Side-chain changes in an antibody Fv against a Tessaracoccus HEPN protein

The starting design was an antibody Fv modeled against a largely helical surface of the SAV-6107-like HEPN domain-containing protein from Tessaracoccus. All structures were computed, and every effect on binding is a prediction drawn from them, not a measurement. Numbering is sequential along each chain.

Target, possibly a single domain: MATTDPTPRPADRYVHAHRQAEQVALKVISASPRRFRGRHDVWELLGLVAPELGEWASFFGYLSTRVEVAAAGEHAIISAREADDLARDLERFCVDAARRVRRVGERGAS

Starting design: VH: QVQLKESGPDLVQPSQTLSLTCTVSGFSLEDYSVHWVRQPPGKGLEWVGTLKFYGLPKYNSALKSRLSISRDTSKNQVFLKLSSLETEDTAMYYCTRSERLDLGSPGMDYWGQGTSVTVSS VL: DIQMTQTTSSLSASLGDRVTFSCRASQDIYGNLNWYQQKPDGTVKLLIFYTDDLQSGVPSRFSGSGSGTDYSLTIANLEQEDFATYFCQQKLLGIETFGSGTKLEIK

This is the structural model for those sequences.
């Protein structure tokens, strides 16, 4: 009898990837000495404290409504391809953040 | 084969609206951002605007009040509309693409041949 | 708005020379700087992205450098096909800006 491991639904993988991106963004924001009064969207704050990540902030912010719909149970709106793409985008987000921080550090180290 | 092709009128009058179409093949508009870039005769390249792969337009601030960029994904087309034309809008207009989320990735890697637009009374 | 300045409008050089093109941004662009070549027939090619990464198929005699606001493109051992116009471009914050270009002419 063959045993099959369940694969997470595409919608669950998509929501998870967006949540992981939020955690990376929150870490960047919390490391910043700048503070902003009131409640701000995490993606607005990311773009303010780290302008070099502004395109990522715009992208993940744009997806927030779709992520909320998927998390609320509308699983069919997320294809397997969309989930795979977002997982790849998350990895590039982490790499680009690290690369830009390294380049800024190198300029400041001279 | 990746291709982009610009089409539209080659002669228009001041105050009219320019309407250009970029027809793409060999890739999905949902995977790549498409840019409009223009070059006035004897001058350099000027970015007009971008339609991001996720559907958000971005515009050159100098043109923003007269500019609209949109798409029809099912027809593989990206549209440029530039209203209230001036003679300074005379240029070669190119469409070009870039990889999704092109921060730190390749720039505009495939270009159309361009379409010549003259704004003259 | 970010402005990109290429102060030199043209350069003259001979085959085999080394030339350097300069590009300055009005603010820090965090390495978000590309270089393009435009041939006399109008065709445009991406040469370098993210300051110093070579596009596939571009010869190793092309190199890029820079940080902050100051960026450079260098061509070593100039060949006949290198006589063209070179544009820098920034891509920070979803806004794209080209420099005015520098034309490389044969001496």
């Amino acid at each position: 009898m063959a045993t099959t491991d369940p694969t997470p639904r595409p919608a669950d993988r998509y929501v998870h990837a967006h949540r992981q991106a939020e955690q990376v963004a929150l870490k960047v924001i919390s490391a910043s000495p700048r503070r902003f009064r009131g409640r701000h969207d995490v993606w607005e704050l990311l773009g303010l404290v780290a302008p070099e990540l502004g395109e990522w902030a715009s992208f993940f912010g744009y997806l927030s409504t779709r992520v909320e719909v998927a998390a609320a149970g509308e699983h069919a709106i997320i294809s397997a391809r969309e989930a795979d793409d977002l997982a790849r985008d998350l990895e590039r987000f982490c790499v680009d953040a690290a690369r830009r921080v390294r380049r800024v550090g190198e300029r400041g180290a001279s | 084969q990746v291709q982009l092709k610009e089409s539209g009128p080659d002669l228009v009058q001041p105050s009219q609206t320019l309407s250009l179409t970029c027809t793409v093949s060999g890739f999905s508009l949902e995977d790549y951002s498409v840019h409009w870039v223009r070059q006035p005769p004897g001058k350099g390249l000027e970015w007009v605007g971008t339609l991001k792969f996720y559907g958000l337009p971005k515009y050159n601030s100098a043109l923003k009040s007269r500019l609209s960029i949109s798409r029809d994904t099912s027809k593989n087309q990206v549209f440029l509309k530039l209203s209230s034309l001036e003679t300074e809008d005379t240029a070669m207009y190119y469409c070009t693409r870039s990889e999704r989320l092109d921060l730190g990735s390749p720039g505009m890697d495939y270009w159309g041949q361009g379409t010549s637009v003259t704004v003259s009374s | 708005d970010i402005q990109m300045t290429q102060t030199t409008s043209s350069l003259s050089a001979s085959l085999g020379d080394r030339v350097t093109f300069s590009c300055r941004a009005s603010q820090d662009i965090y390495g978000n700087l590309n270089w393009y070549q435009q041939k006399p027939d109008g065709t445009v090619k991406l040469l370098i992205f993210y300051t110093d990464d070579l596009q596939s198929g571009v010869p190793s005699r092309f190199s890029g450098s820079g940080s902050g606001t100051d960026y450079s493109l260098t061509i070593a051992n100039l060949e006949q096909e290198d006589f063209a116009t070179y544009f820098c471009q920034q891509k920070l914050l979803g806004i794209e800006t080209f420099g005015s270009g520098t034309k490389l002419e044969i001496k």

Heavy Phe53, Tyr54 and Leu101 covered an aromatic patch formed by target Trp56, Phe59 and Tyr62. Heavy Asp31, Lys52 and Arg100 made salt bridges with target Arg81, Glu55 and Asp89, respectively. The light chain lay over target Pro51 and Glu52 and reached Arg99 and Arg107. This design was the first lead.

1. With leucine in place of both heavy Ser105 and light Tyr50, and arginine in place of light Gly94, predicted affinity decreased sharply. No reliable pose emerged. Tyr50 had rested against target Arg99 and the Gly94 backbone had hydrogen-bonded to target Glu55, so either contact may have been disturbed.

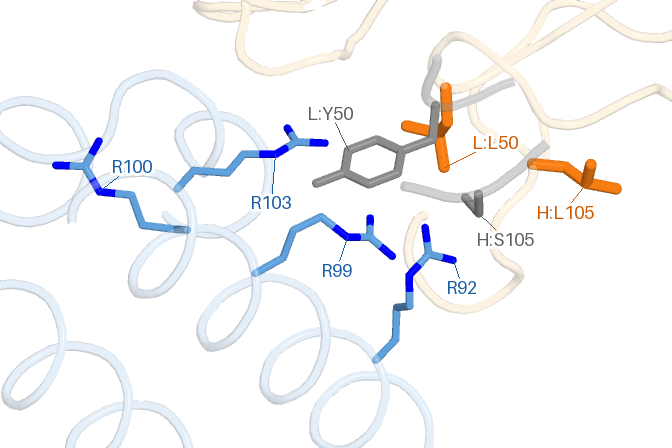
Light Tyr50 and heavy Ser105 changed to leucine near target Arg92, Arg99, Arg100 and Arg103, with old side chains gray, new ones orange and target residues blue. These views use one predicted model apiece and draw its polar contacts as dashes; the description keeps to bonds found in a majority of the models.

2. Isoleucine in place of heavy Tyr54 and glycine in place of heavy Leu101 caused a large decrease in predicted affinity. The complex could not be modeled confidently. Both changes probably stripped cover from the aromatic patch, and isoleucine could not reproduce the tyrosine's hydrogen bond to target Ser58.

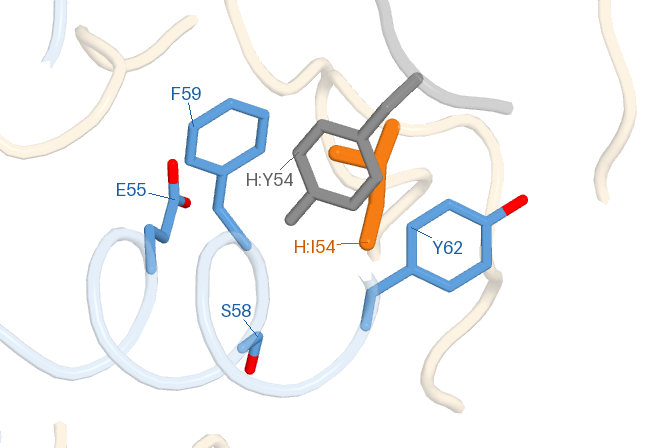
Isoleucine in place of heavy Tyr54, with target Glu55, Ser58, Phe59 and Tyr62.

3. Phenylalanine in place of heavy Lys52, with glutamate in place of light Leu93, greatly decreased predicted affinity. The pose became uncertain. Phenylalanine could offer target Glu55 neither charge nor hydrogen bond, while glutamate brought negative charge to an already acidic region, where leucine had touched target Pro51 and Gly54.

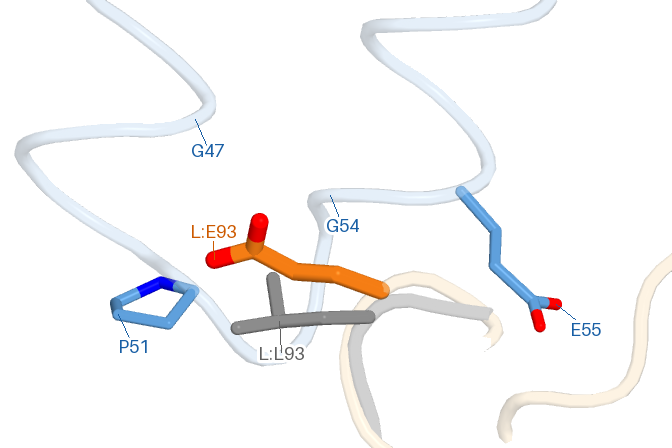
Glutamate in place of light Leu93, with target Gly47, Pro51, Gly54 and Glu55.

4. This candidate had tyrosine in place of heavy Phe53, valine in place of heavy Tyr54 and isoleucine in place of heavy Leu101, and predicted affinity decreased steeply. No dependable pose was found. All three original residues had touched target Phe59, and the β-branched valine and isoleucine may have fitted there poorly.

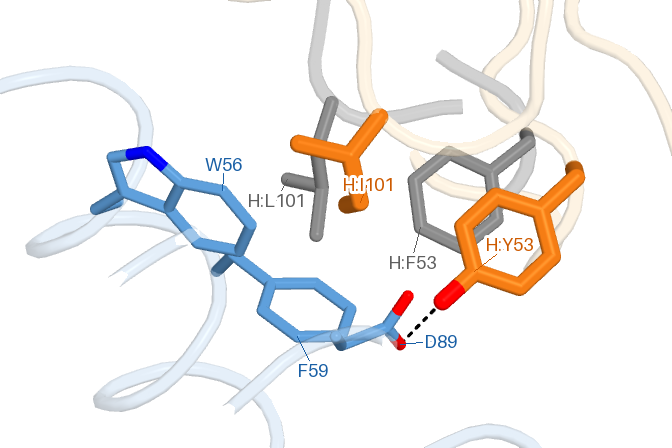
Heavy Leu101 changed to isoleucine and Phe53 to tyrosine, with target Trp56, Phe59 and Asp89.

5. Leucine in place of heavy Tyr54 and serine in place of heavy Gly104 produced a large decrease in predicted affinity. The placement was again unreliable. Gly104 had made no consistent contact, so the lost ring beside target Phe59 and Tyr62 was the likelier cause.

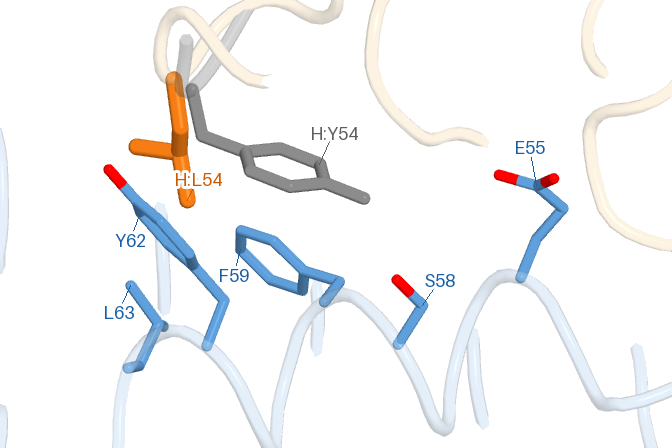
Leucine in place of heavy Tyr54, overlaid on the earlier pose, with target Glu55, Ser58, Phe59, Tyr62 and Leu63.

6. With leucine in place of heavy Gly104, glycine in place of heavy Ser105 and threonine in place of light Gly31, predicted affinity decreased. Leu104 reached target Asp96 and Arg99, but light Tyr50 lost its contact with that arginine. The other two positions stayed off the target. A nonpolar side chain perhaps suited these charged neighbors poorly.

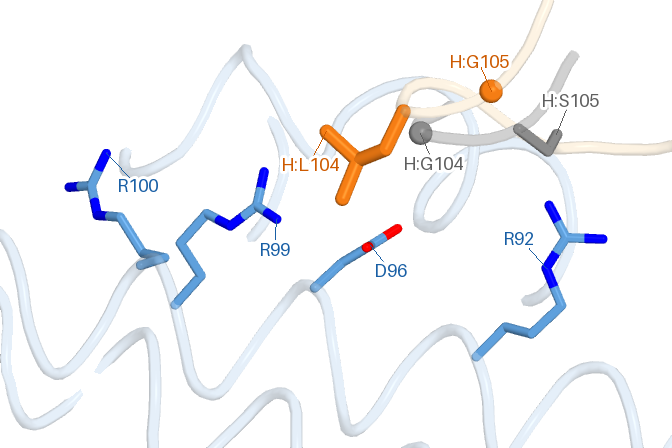
Heavy Gly104 changed to leucine and Ser105 to glycine, with target Arg92, Asp96, Arg99 and Arg100.

7. Tyrosine in place of heavy Arg100, valine in place of heavy Leu101 and glutamate in place of light Asp28 decreased predicted affinity drastically. No trustworthy pose remained. Tyrosine could not keep the salt bridge to target Asp89, and valine offered less reach toward target Trp56 and Phe59. Glutamate preserved the charge that had paired with target Arg107.

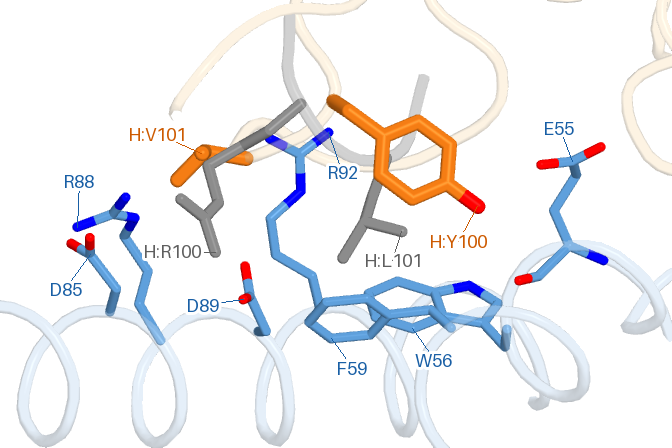
Heavy Arg100 changed to tyrosine and Leu101 to valine, overlaid on the earlier pose, with target Glu55, Trp56, Phe59, Asp85, Arg88, Asp89 and Arg92.

8. Lysine in place of both heavy Ser105 and light Gly31, with serine in place of light Gly94, left predicted affinity about unchanged. Lys105 sat near the like-charged target Arg92, Lys31 found no partner, and Ser94 only grazed target Glu55. Light Tyr50 also lost target Arg99. These apparent drawbacks cost little overall, and the starting design remained the current lead.

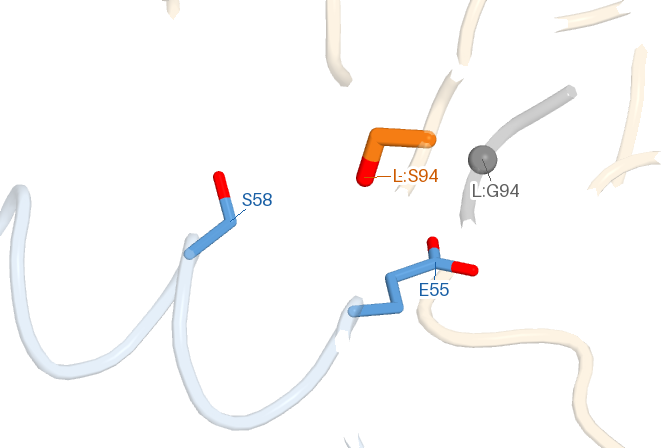
Serine in place of light Gly94, with target Glu55 and Ser58.

9. With phenylalanine in place of heavy Asp102 and lysine in place of light Leu93, predicted affinity increased. Asp102 had lacked a consistent partner, whereas Phe102 lay against target Trp56 and Arg92, plausibly extending the nonpolar core of the interface. Lys93 kept target Pro51 but not Gly54, and light Tyr50 lost target Arg99. This candidate became the current lead.

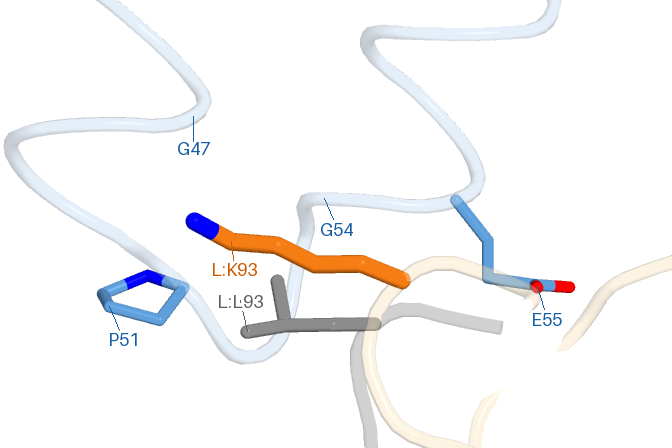
Lysine in place of light Leu93, with target Gly47, Pro51, Gly54 and Glu55.

10. Tyrosine in place of both heavy Lys52 and heavy Phe53, with phenylalanine in place of heavy Leu56, increased predicted affinity. Tyr52 replaced the salt bridge to target Glu55 with a hydrogen bond and close packing. Tyr53 kept target Phe59 and added a hydrogen bond to Asp89, while Phe56 met target Tyr62 as leucine had. Rings with hydroxyls seemed to suit this aromatic and acidic surface, although light Gly94 lost its backbone bond. All three changes were carried forward.

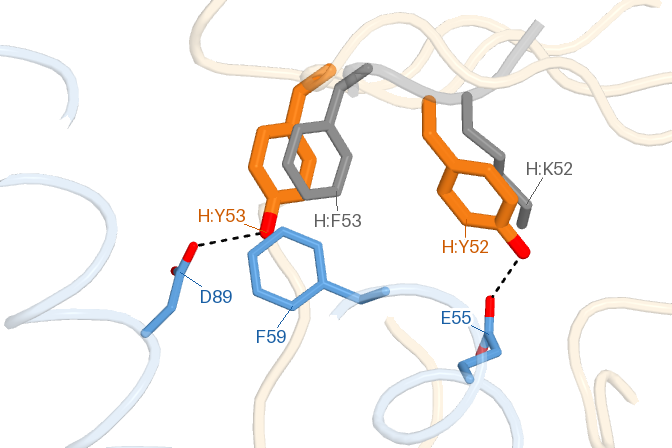
Heavy Phe53 and Lys52 changed to tyrosine, with target Glu55, Phe59 and Asp89.

11. Leucine in place of heavy Tyr54, serine in place of heavy Lys58 and glycine in place of heavy Pro106 brought a large decrease in predicted affinity. The pose could not be established. Only Tyr54 had made substantial contact, with target Phe59 and Tyr62, again implicating its ring, though losing proline may also have loosened CDR-H3.

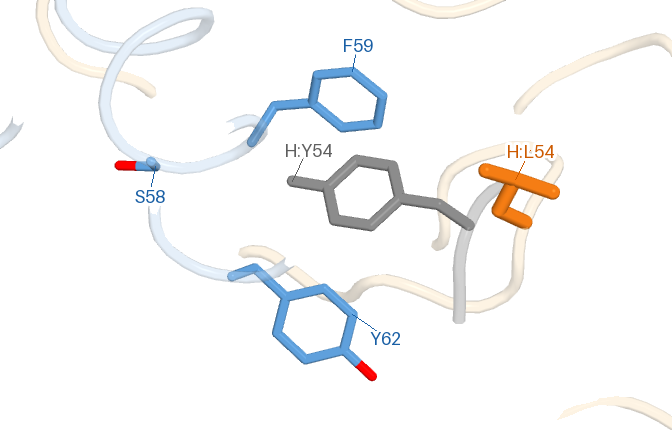
Leucine in place of heavy Tyr54, with target Ser58, Phe59 and Tyr62.

12. With threonine in place of heavy Pro57, glutamate in place of heavy Gly104 and tyrosine in place of light Asn32, predicted affinity increased. Glu104 formed a salt bridge with target Arg99, which glycine could not. Tyr32 hydrogen-bonded to target Arg103, whereas asparagine had only brushed target Glu52. Both appeared to complement this arginine-rich helix, while Thr57 made no contact. Heavy Phe102 gained target Val95 and Asp96, and heavy Tyr53 lost its bond to Asp89. This candidate became the current lead.

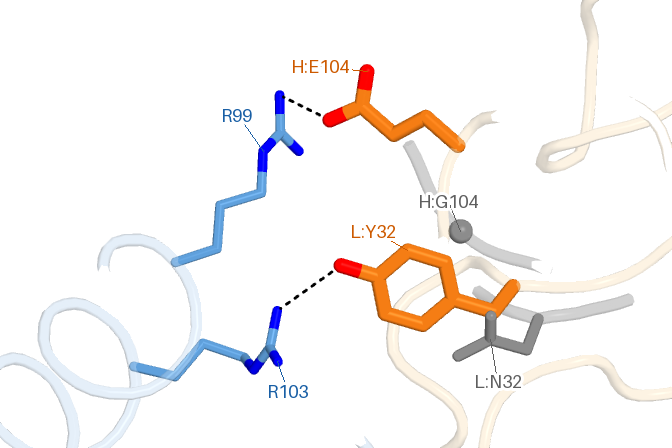
Heavy Gly104 changed to glutamate and light Asn32 to tyrosine, with the old binder overlaid on the new pose, beside target Arg99 and Arg103.

13. Isoleucine in place of heavy Val34, leucine in place of heavy Phe102 and proline in place of heavy Leu103 decreased predicted affinity. Leu102 touched target Trp56 and Arg92 but no longer Val95 or Asp96. Proline, having no backbone NH, lost the hydrogen bond to target Asp96 and also left Glu52. Ile34 made no contact, so the CDR-H3 losses were the probable cause.

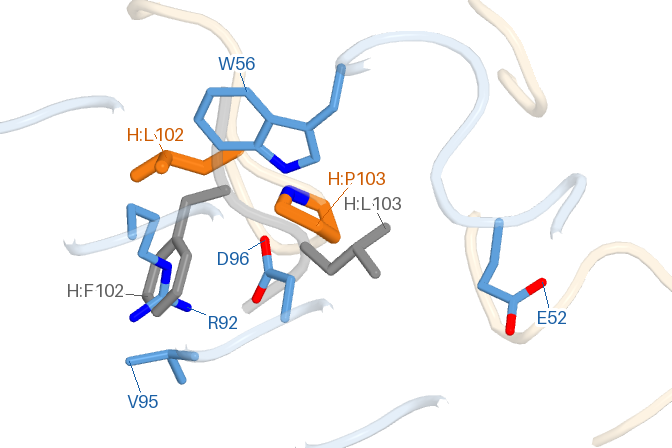
Heavy Phe102 changed to leucine and Leu103 to proline, with target Glu52, Trp56, Arg92, Val95 and Asp96.

14. This candidate had glutamate in place of heavy Asp31, histidine in place of heavy Tyr53 and leucine in place of heavy Phe56, and predicted affinity decreased sharply. Despite keeping its charge, Glu31 lost the salt bridge to target Arg81. The smaller His53 scarcely reached target Phe59, while Leu56 still met target Tyr62.

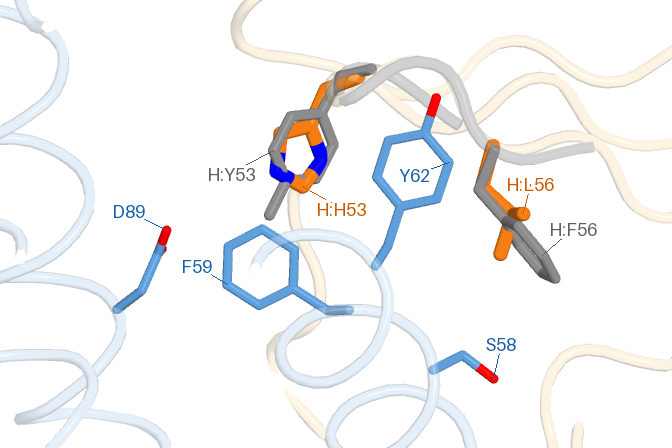
Heavy Phe56 changed to leucine and Tyr53 to histidine, with target Ser58, Phe59, Tyr62 and Asp89.

15. Histidine in place of heavy Phe56, alanine in place of heavy Arg100 and phenylalanine in place of heavy Leu103 greatly decreased predicted affinity. Alanine gave up the salt bridge to target Asp89 and the contact with Asp85, while heavy Phe102 slipped from target Val95 and Asp96. These losses may have outweighed the new contacts of Phe103 with target Leu53 and Arg99. His56 stayed against target Tyr62.

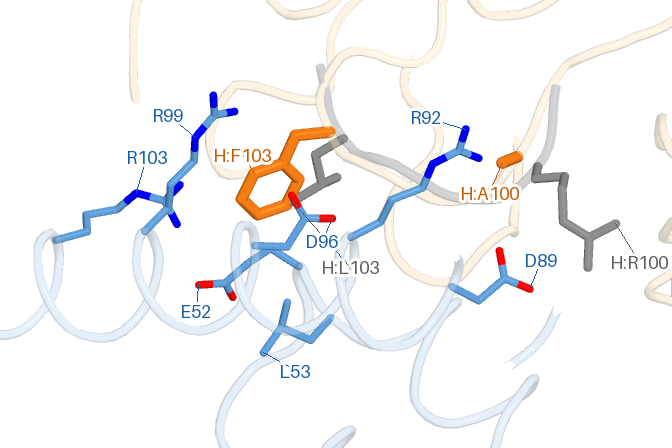
Heavy Leu103 changed to phenylalanine and Arg100 to alanine, with target Glu52, Leu53, Asp89, Arg92, Asp96, Arg99 and Arg103.

16. With proline in place of heavy Asp31, leucine in place of heavy Phe56 and glutamine in place of light Leu92, predicted affinity decreased steeply. Proline could not pair with target Arg81, and Gln92 lost leucine's contact with target Glu52, although Leu56 kept target Tyr62. The pose shifted, which probably explained why light Asp28 also parted from target Arg107.

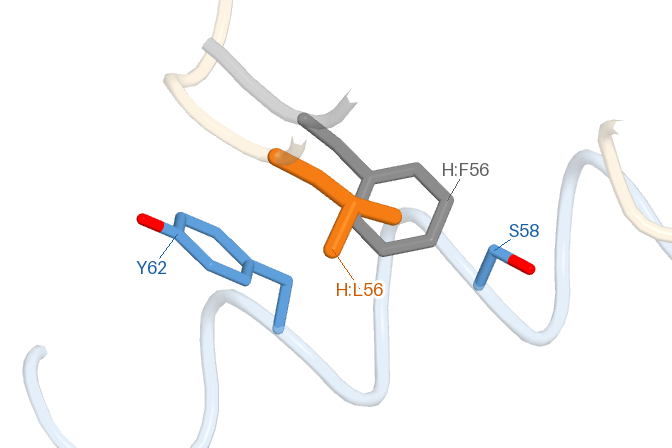
Leucine in place of heavy Phe56, with target Ser58 and Tyr62.

17. Tyrosine in place of heavy Glu104, light Lys93 and light Gly94 gave a large decrease in predicted affinity. Tyr104 lost the salt bridge to target Arg99 and found no other partner. The new light-chain rings covered target Pro51, Glu52, Gly54 and Glu55, but their bulk may have displaced heavy Leu103, which left Glu52.

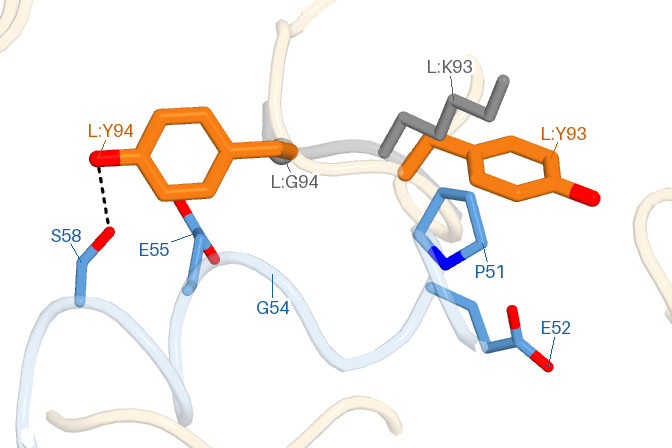
Light Lys93 and Gly94 changed to tyrosine, with target Pro51, Glu52, Gly54, Glu55 and Ser58.

Candidate 12, which included the changes from candidates 9 and 10, was the best overall. Its interface was modeled with confidence, and its predicted affinity was far above that of the starting design.

Final design: VH: QVQLKESGPDLVQPSQTLSLTCTVSGFSLEDYSVHWVRQPPGKGLEWVGTLYYYGFTKYNSALKSRLSISRDTSKNQVFLKLSSLETEDTAMYYCTRSERLFLESPGMDYWGQGTSVTVSS VL: DIQMTQTTSSLSASLGDRVTFSCRASQDIYGYLNWYQQKPDGTVKLLIFYTDDLQSGVPSRFSGSGSGTDYSLTIANLEQEDFATYFCQQKLKGIETFGSGTKLEIK

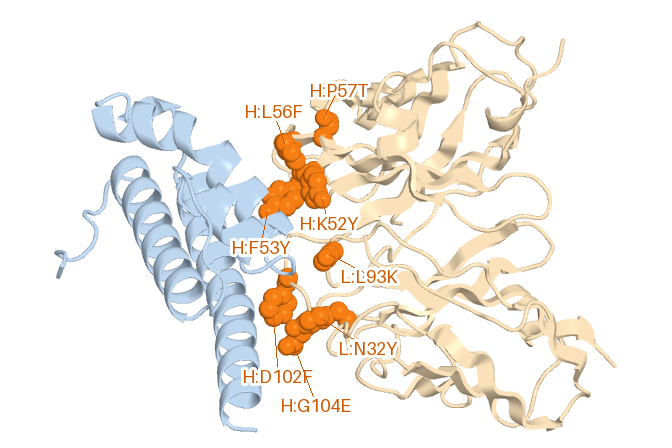
The whole final complex, with the target pale blue, the binder pale orange and side chains that differ from the start as orange spheres.

Because changes were always made together, preferences at single positions remained inferences. The predictions favored a core of rings and leucines. Heavy Tyr53, Tyr54 and Phe56 covered target Phe59 and Tyr62, heavy Leu101 met Trp56, and heavy Phe102 lay against Arg92, Val95 and Asp96. Heavy Tyr52 supplied both a ring and a hydroxyl for target Glu55, and heavy Leu103 gave a backbone hydrogen bond to Asp96.

Around this core, they favored matched charges: heavy Asp31 with target Arg81, heavy Arg100 with Asp89, heavy Glu104 with Arg99 and light Asp28 with Arg107. Light-chain tyrosines at 30, 32 and 50 added hydrogen bonds to the arginine-rich helix, while light Leu92 and Lys93 covered target Glu52 and Pro51.

The predictions argued against aliphatic residues at heavy 54, smaller or β-branched ones at heavy 101, proline at heavy 103, bulky side chains at light 94, and giving up the charge pairs at heavy 31, 100 and 104.